Design review of a minibinder against a winged helix DNA-binding protein

The target, a winged helix DNA-binding protein from Alphaproteobacteria: MYCMQNKVCLVKRREDSAMLLNGRLKGMELSQVPHGASVLAVAVFRLSRFLKSQVMRTVSDAGDIGLVSWRILMGLSLVDTATQRELVDFTRMEQAQLSRALKDMCDQGLIDSKPSETDRRARLFFLTEEGRATHQTLLPVVTRITDAIDAALSPEERFQFLEMCSRIERAASSAVTELPDAGQINLNPDSESSPEEVRT

The starting binder, 87 residues long: MKEEKEFLVALANYMKERNYSKEEAFVLLYYAADGYLREAEKAGDKKGIKFLKRLKPALKRLYKQARSGEITVAQFFDKTVEYIENN

Predicted complex (target, then binder):
């Protein structure tokens, strides 16, 4: 779901804004794509941001909760209990962001925790009755939006889209691997950005 | 339901190839099946409804087996594909 956002816009904007839709296609023209950028990558990035914002707005308006909290409710609705590590994987959230959301949801009474019987250092999170009720209330509202997104494509088109995504990923991977210096990318060698802080 | 099954199988194989965790794979497959169930209900597709209503608990069972270590993560994916293709 989170990784498979398939829509650029909802029906009304496309229909009412034929010029705007054309403007988005013009924004994919080579003259409007940043130098060195892929038209496909820009289109995918814009679509992903847009779809995420629609779900975020929906859960905020309907349930006064954030997207992170909604993802936690979705994950915990499927299982009896989960550790924080498992919730990182269920939600694909950064651990610090997840920790803050778990604390907030506990304070709101939506989830609770108990010690694990098999690993005394781990806590098991679960939905309270209020948390389960909140999930059940919000689910049809969120699924109305996600179903509308999916309905823009036939089942065959959804299959074809996944295949195209796979081809793009393989092509990008191959291109990076063939670079002369395809070794370690220096992404954040000094994430502790301040040797100054250490030198006190 | 043929196209829907093809998508679900393709999704499972895609996630397996990319080494998705069993948690992320389970959530994605379960909610994809749930979305297809709503579509099948709107269309009155009785065979699709029956299949998807059985698939959702099967996914939960396979996830629990993988979580407990009864099966491997690779077996979670393979058994999911097998279930979809044989039902």
């Amino acid at each position: 779901m989170y990784c498979m956002q398939n829509k650029v816009c909802l029906v009304k904007r496309r229909e009412d804004s034929a010029m705007l839709l054309n403007g988005r296609l013009k924004g994919m023209e080579l003259s409007q794509v940043p130098h060195g950028a892929s038209v496909l990558a820009v289109a995918v990035f814009r679509l992903s941001r847009f779809l995420k914002s629609q779900v975020m707005r929906t859960v905020s308006d309907a349930g006064d909760i954030g997207l992170v909290s909604w993802r936690i409710l979705m994950g915990l609705s499927l299982v009896d209990t989960a550790t924080q590590r498992e919730l990182v994987d269920f939600t694909r959230m950064e651990q610090a962001q997840l920790s803050r959301a778990l604390k907030d949801m506990c304070d709101q009474g939506l989830i609770d925790s108990k010690p694990s019987e098999t690993d005394r250092r781990a806590r098991l999170f679960f939905l309270t009755e209020e948390g389960r009720a909140t999930h059940q209330t919000l689910l049809p509202v969120v699924t109305r939006i996600t179903d509308a997104i999916d309905a823009a494509l036939s089942p065959e088109e959804r299959f074809q889209f996944l295949e195209m995504c796979s081809r793009i990923e393989r092509a990008a991977s191959s291109a990076v691997t063939e670079l002369p210096d395809a070794g370690q990318i220096n992404l954040n060698p000094d994430s502790e950005s301040s040797p100054e802080e250490v030198r006190t | 339901m043929k196209e829907e099954k093809e998508f679900l199988v393709a999704l499972a194989n895609y996630m397996k190839e990319r080494n998705y965790s069993k948690e992320e794979a389970f959530v994605l497959l379960y909610y994809a099946a749930d979305g297809y169930l709503r579509e099948a209900e709107k269309a009155g597709d009785k065979k699709g409804i029956k299949f998807l209503k059985r698939l959702k608990p099967a996914l939960k069972r396979l996830y629990k087996q993988a979580r407990s270590g009864e099966i491997t993560v690779a077996q979670f994916f393979d058994k999911t594909v097998e279930y979809i293709e044989n039902n």

The site has two main patches. Binder helix 1 lies along the target helix running from P155 to E169, while binder helices 2 and 3 meet target residues M74 to R92, a mix of nonpolar and charged side chains. Nothing here is measured; every structure and outcome is a prediction. Each round edits the incumbent, the best design so far.

Round 1 makes K60H in helix 3, where the lysine rests against target L78. In terms of predicted binding, it is neither a gain nor a loss, and the starting design stays. The histidine hydrogen-bonds to the L78 backbone, apparently an even trade for the lysine's packing.

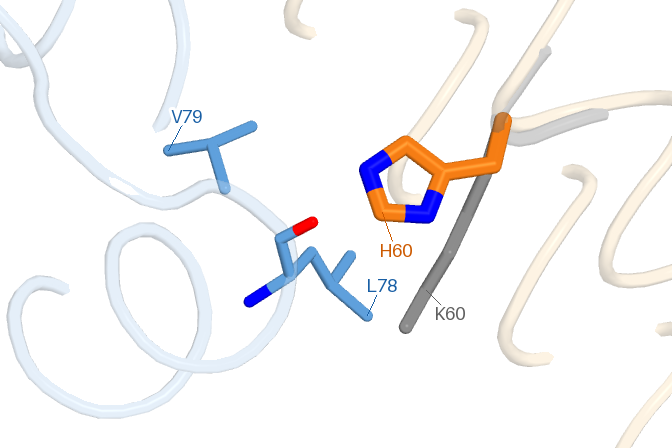
K60H beside target L78 and V79, with the old side chain gray, the new one orange and target residues blue. These views use one predicted model apiece and draw its polar contacts as dashes; some don't hold up in repeat predictions, and the text doesn't count them.

Round 2 makes E6R in helix 1, where the glutamate lies against target F159. Judged against the incumbent, it confers improved predicted binding and is carried forward. The arginine keeps the F159 contact. Charge is the likely reason for the gain, since a positive side chain should suit nearby target E156 better than a negative one.

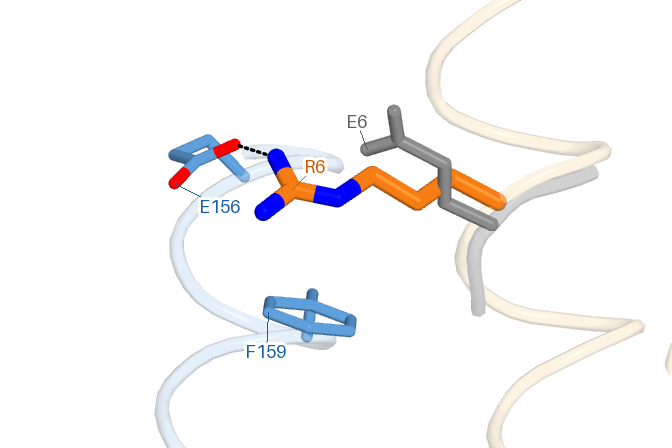
E6R with target E156 and F159.

Round 3 makes E4K, replacing a helix 1 glutamate that touches target P155. In this variant, the binder's modelled hold on the target is essentially unchanged, and E4 stays. The lysine also touches P155, suggesting that this contact is indifferent to charge.

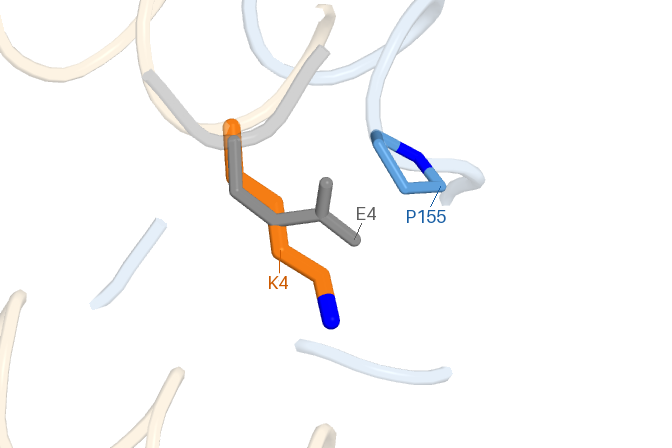
E4K with target P155.

Round 4 makes R67M in helix 3, where the arginine forms a salt bridge with target E86 and a hydrogen bond to the target T81 backbone. For predicted binding this is a step backward, and R67 stays. Methionine rests against E86 but can make neither polar interaction, which probably accounts for the loss.

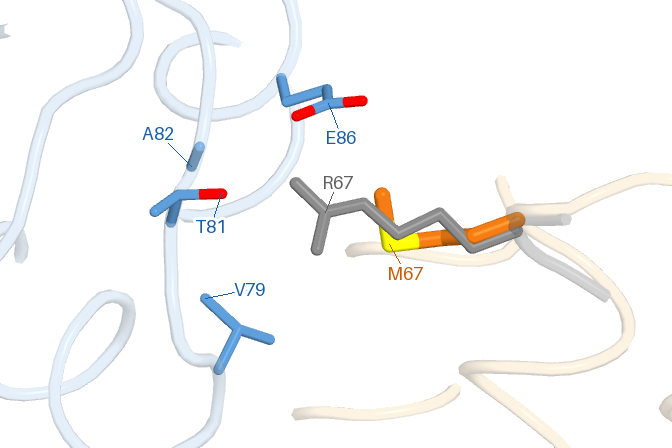
R67M with target V79, T81, A82 and E86.

Round 5 makes Y31Q/Y36F in helix 2. Binder Y31 contacts target M74 and L78 and hydrogen-bonds to target S77 and the M74 backbone, while binder Y36 only grazes target R158. The pair improves computed binding and joins the incumbent. Q31 keeps just the M74 contact, and F36 settles against target P155. A nonpolar ring on proline may outweigh the lost hydrogen bonds, but neither edit can be credited alone.

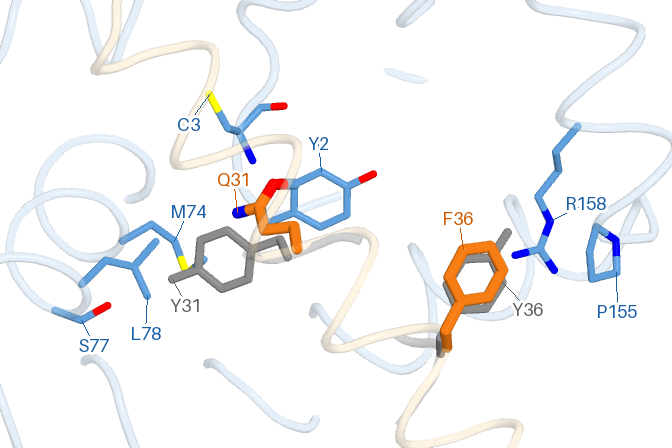
Y31Q/Y36F with target residues including M74, S77, L78, P155 and R158.

Round 6 makes S21P in the loop before helix 2, where the serine touches target D89. The binder's predicted hold is about the same, and S21 stays. Proline also meets D89, so the serine hydroxyl seems dispensable.

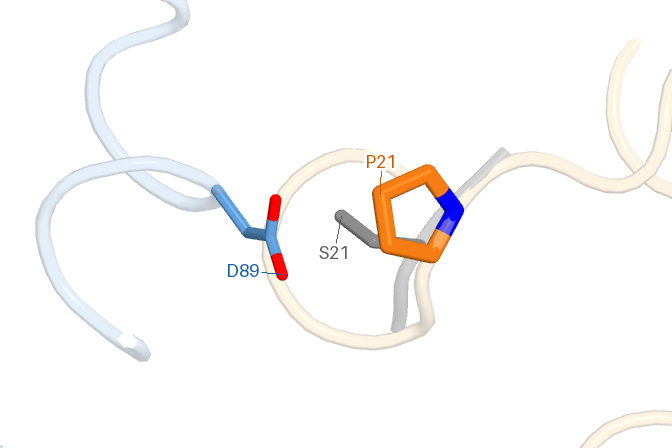
S21P with target D89.

Round 7 makes Y63F in helix 3, where the tyrosine sits against target V79 and F90. In modelled binding it is level with the incumbent and is not kept. Phenylalanine retains both contacts, which suggests that the ring does the work on this nonpolar surface.

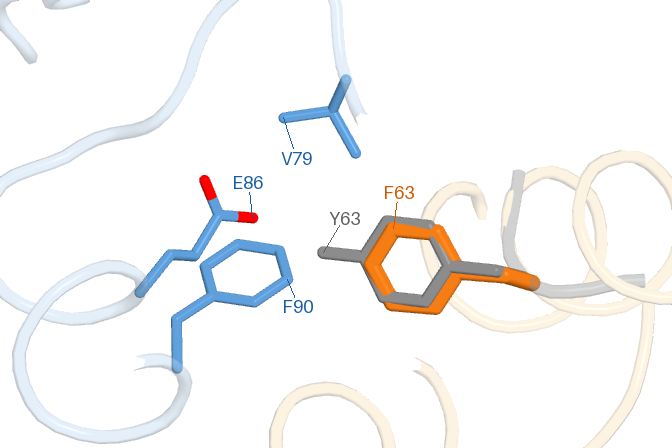
Y63F with target V79, E86 and F90.

Round 8 makes Y20Q/E23R. Binder Y20, in the loop, has no steady target contact; binder E23, in helix 2, touches target F90 and the like-charged E86 and D89. Against the incumbent, the pair diminishes predicted binding and is dropped. Q20 grazes target R92, while R23 touches F90 and hydrogen-bonds to the target T81 backbone. Binder E24 and Y63 lose packing on target R92 and F90 respectively. These shifts may cancel any benefit of reversing the charge, though either edit could be responsible.

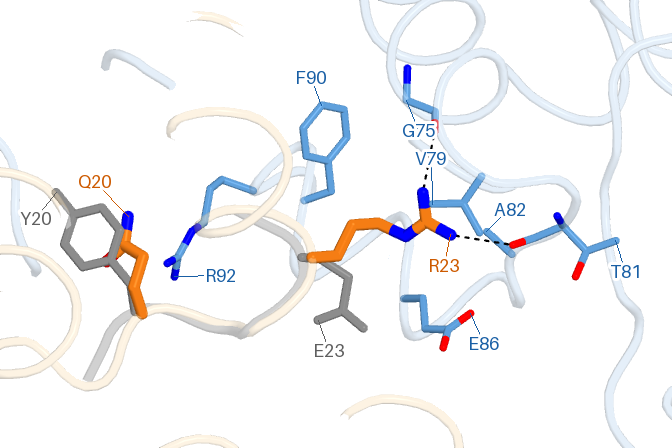
Y20Q/E23R with target residues including T81, E86, F90 and R92.

Round 9 makes R67H, replacing the arginine that bonds to target E86 and the T81 backbone. The binder's expected hold is unchanged, and R67 stays. Histidine hydrogen-bonds to E86. Read alongside R67M, this suggests that a polar bond to E86 matters but need not be a salt bridge.

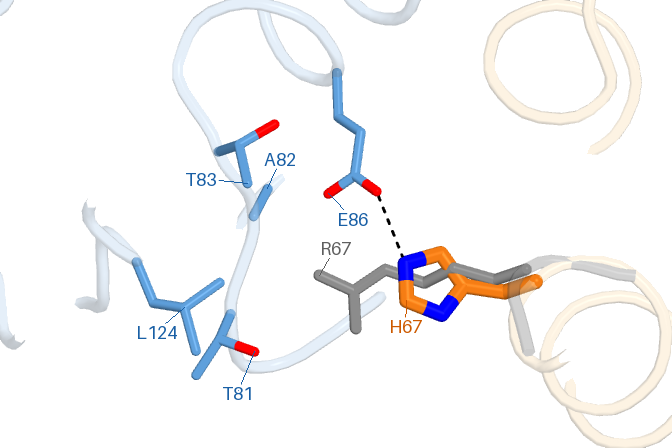
R67H with target T81, A82, T83, E86 and L124.

Round 10 makes R6D/R18Y in helix 1. Binder R6 lies on target F159, and binder R18 forms a salt bridge with target E169 and a hydrogen bond with target S166. In predicted binding the pair is a large step backward, and both arginines stay. D6 hardly reaches F159, and Y18 only brushes target S166, E169 and R170. Losing these contacts and placing an acid near target E156 could both contribute.

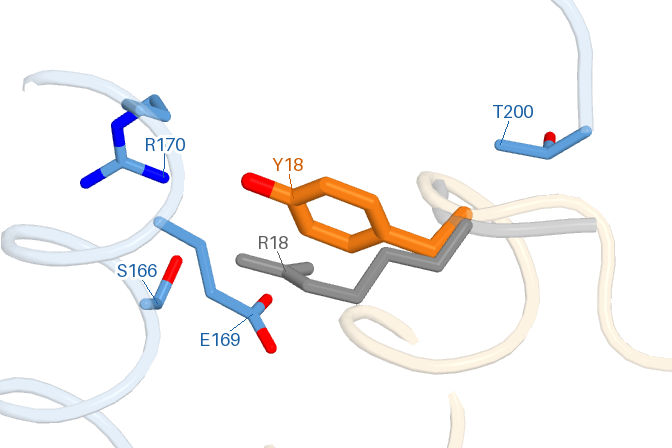
The R18Y edit with target S166, E169, R170 and T200.

Round 11 makes L11N/Y63W. Binder L11, in helix 1, contacts target L162, and binder Y63 contacts target V79 and F90. Judged against the incumbent, the pair greatly diminishes computed binding and is dropped. Both new residues keep the same partners, so the contacts explain little. A polar asparagine against leucine may be costly, or tryptophan may be too bulky; the two effects cannot be separated.

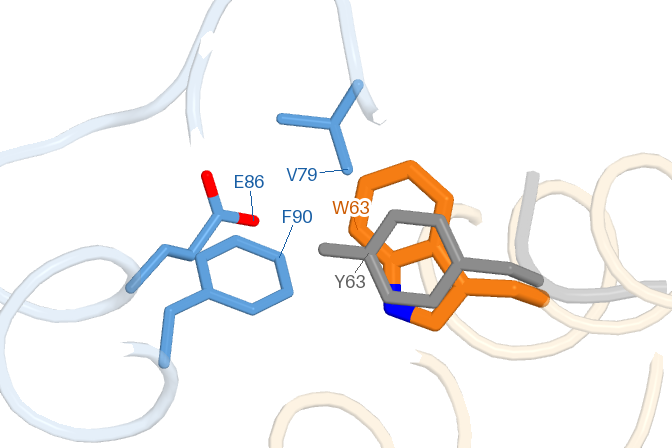
The Y63W edit with target V79, E86 and F90.

Round 12 makes A10L in helix 1, where the alanine sits against target F159. The binder's predicted hold is weaker, and A10 stays. Leucine reaches target L162 and E163 as well as F159. The added contact does not help, perhaps because the larger side chain crowds two closely fitted helices.

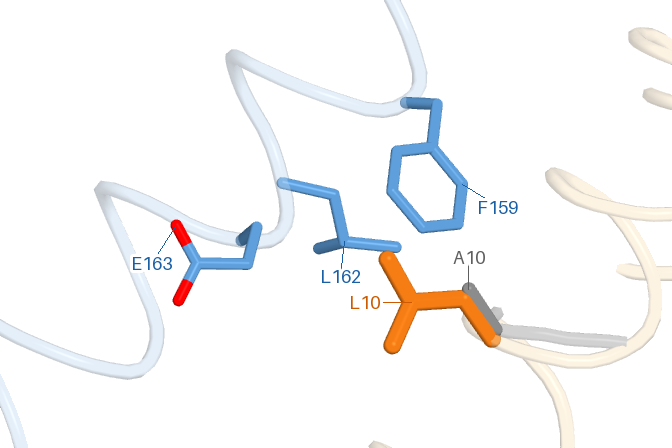
A10L with target F159, L162 and E163.

Round 13 makes R18L, replacing the arginine that bonds to target S166 and E169. In modelled binding it falls behind the incumbent and is dropped. Leucine only skims E169. As a single edit, it points to the value of the arginine's polar bonds more directly than round 10 does.

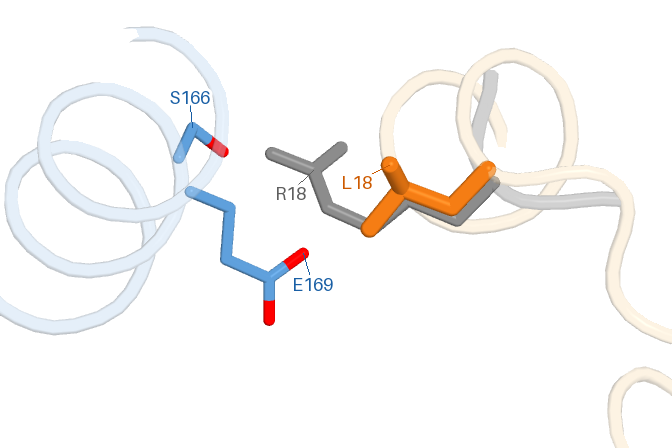
R18L with target S166 and E169.

Round 14 makes E23M, replacing the glutamate that lies against target F90 and the acidic E86 and D89. It confers improved predicted binding, and the variant becomes the incumbent. Methionine nestles among target G75, V79, A82, E86, L87 and F90. Nearby, binder Y20 gains contact with target R92, and binder V27 with target M74. The edit probably both relieves charge repulsion and fills a largely nonpolar pocket, which a charged arginine would suit less well.

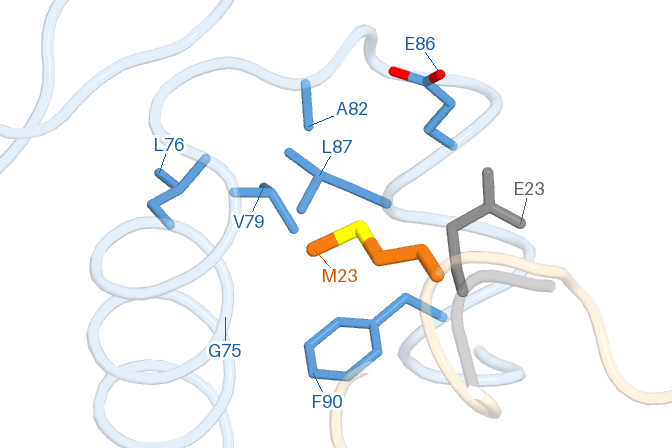
E23M with target residues including G75, V79, A82, E86, L87 and F90.

Round 15 makes K60W, at a lysine that now only grazes target L78. The binder's computed hold is about the same, and K60 stays. Tryptophan leans on target V79. Together with K60H, this suggests a peripheral position that contributes little.

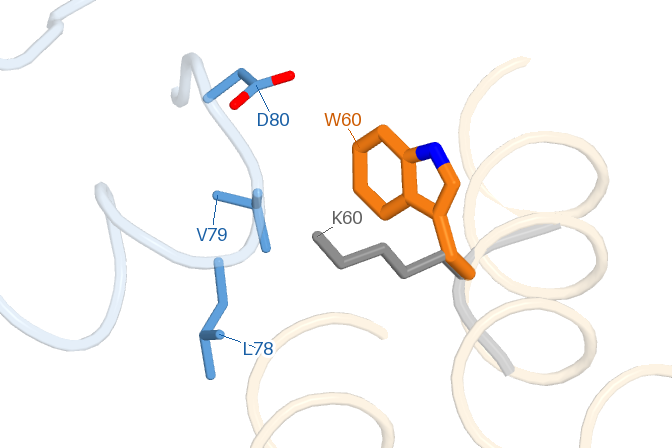
K60W with target L78, V79 and D80.

Round 16 makes E3P/Y63F. Binder E3, near the start of helix 1, touches the like-charged target E156, and binder Y63 now rests on target V79. In predicted binding the pair is neither a gain nor a loss, and it is not kept. P3 contacts target P155 and E156, and F63 keeps V79. Removing the charge brings no evident benefit, perhaps because the helix end is exposed to water.

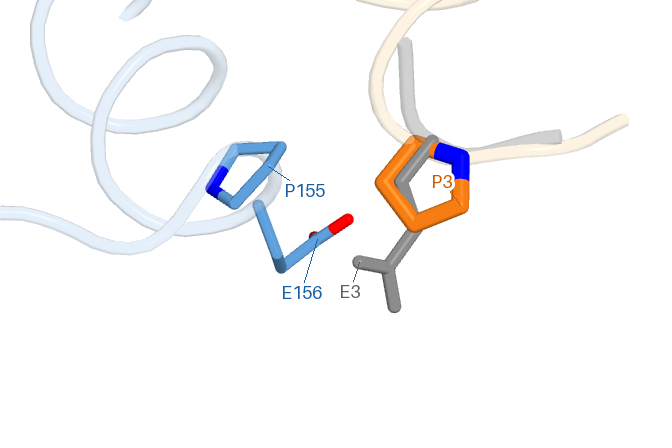
The E3P edit with target P155 and E156.

The best design overall is the round 14 incumbent, E6R/E23M/Y31Q/Y36F. It is predicted to bind far better than the start, and its interface is modelled with confidence.

Its sequence: MKEEKRFLVALANYMKERNYSKMEAFVLLYQAADGFLREAEKAGDKKGIKFLKRLKPALKRLYKQARSGEITVAQFFDKTVEYIENN

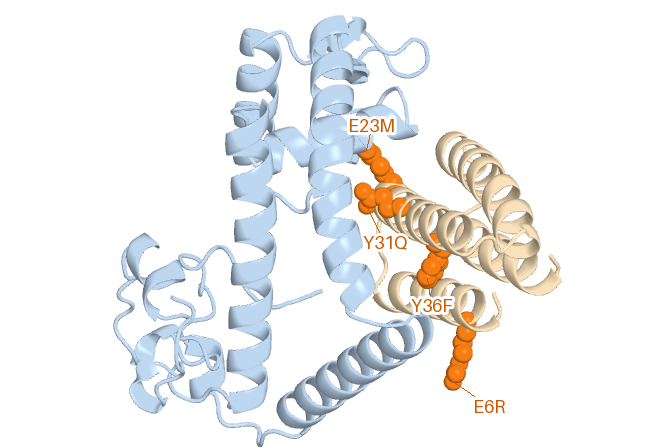
The final complex, with the target pale blue, the binder pale orange and side chains that differ from the start as orange spheres.

Along the target helix from P155 to E169, the predictions favor a snug nonpolar center flanked by positive charge. Binder F7, A10, L11 and Y14 cover target F159 and L162, while binder R6 and R18 form salt bridges with target E156 and E169 in the final model. Position 10 does better with alanine than leucine. Binder Q31 and F36 are supported only as a pair, and the salt bridges from binder R38 and E39 to target D147 and R158 are untested.

On the other patch, the predictions favor a flexible nonpolar side chain such as methionine at binder position 23, and a hydrogen-bond donor at 67 facing target E86. Tyrosine and phenylalanine serve equally at binder position 63, and positions 3, 4, 21 and 60 tolerate the edits tried. The predictions argue against acids at binder positions 6 and 23, nonpolar replacements at 18 and 67, extra bulk at 10, and the pairs Y20Q/E23R, R6D/R18Y and L11N/Y63W.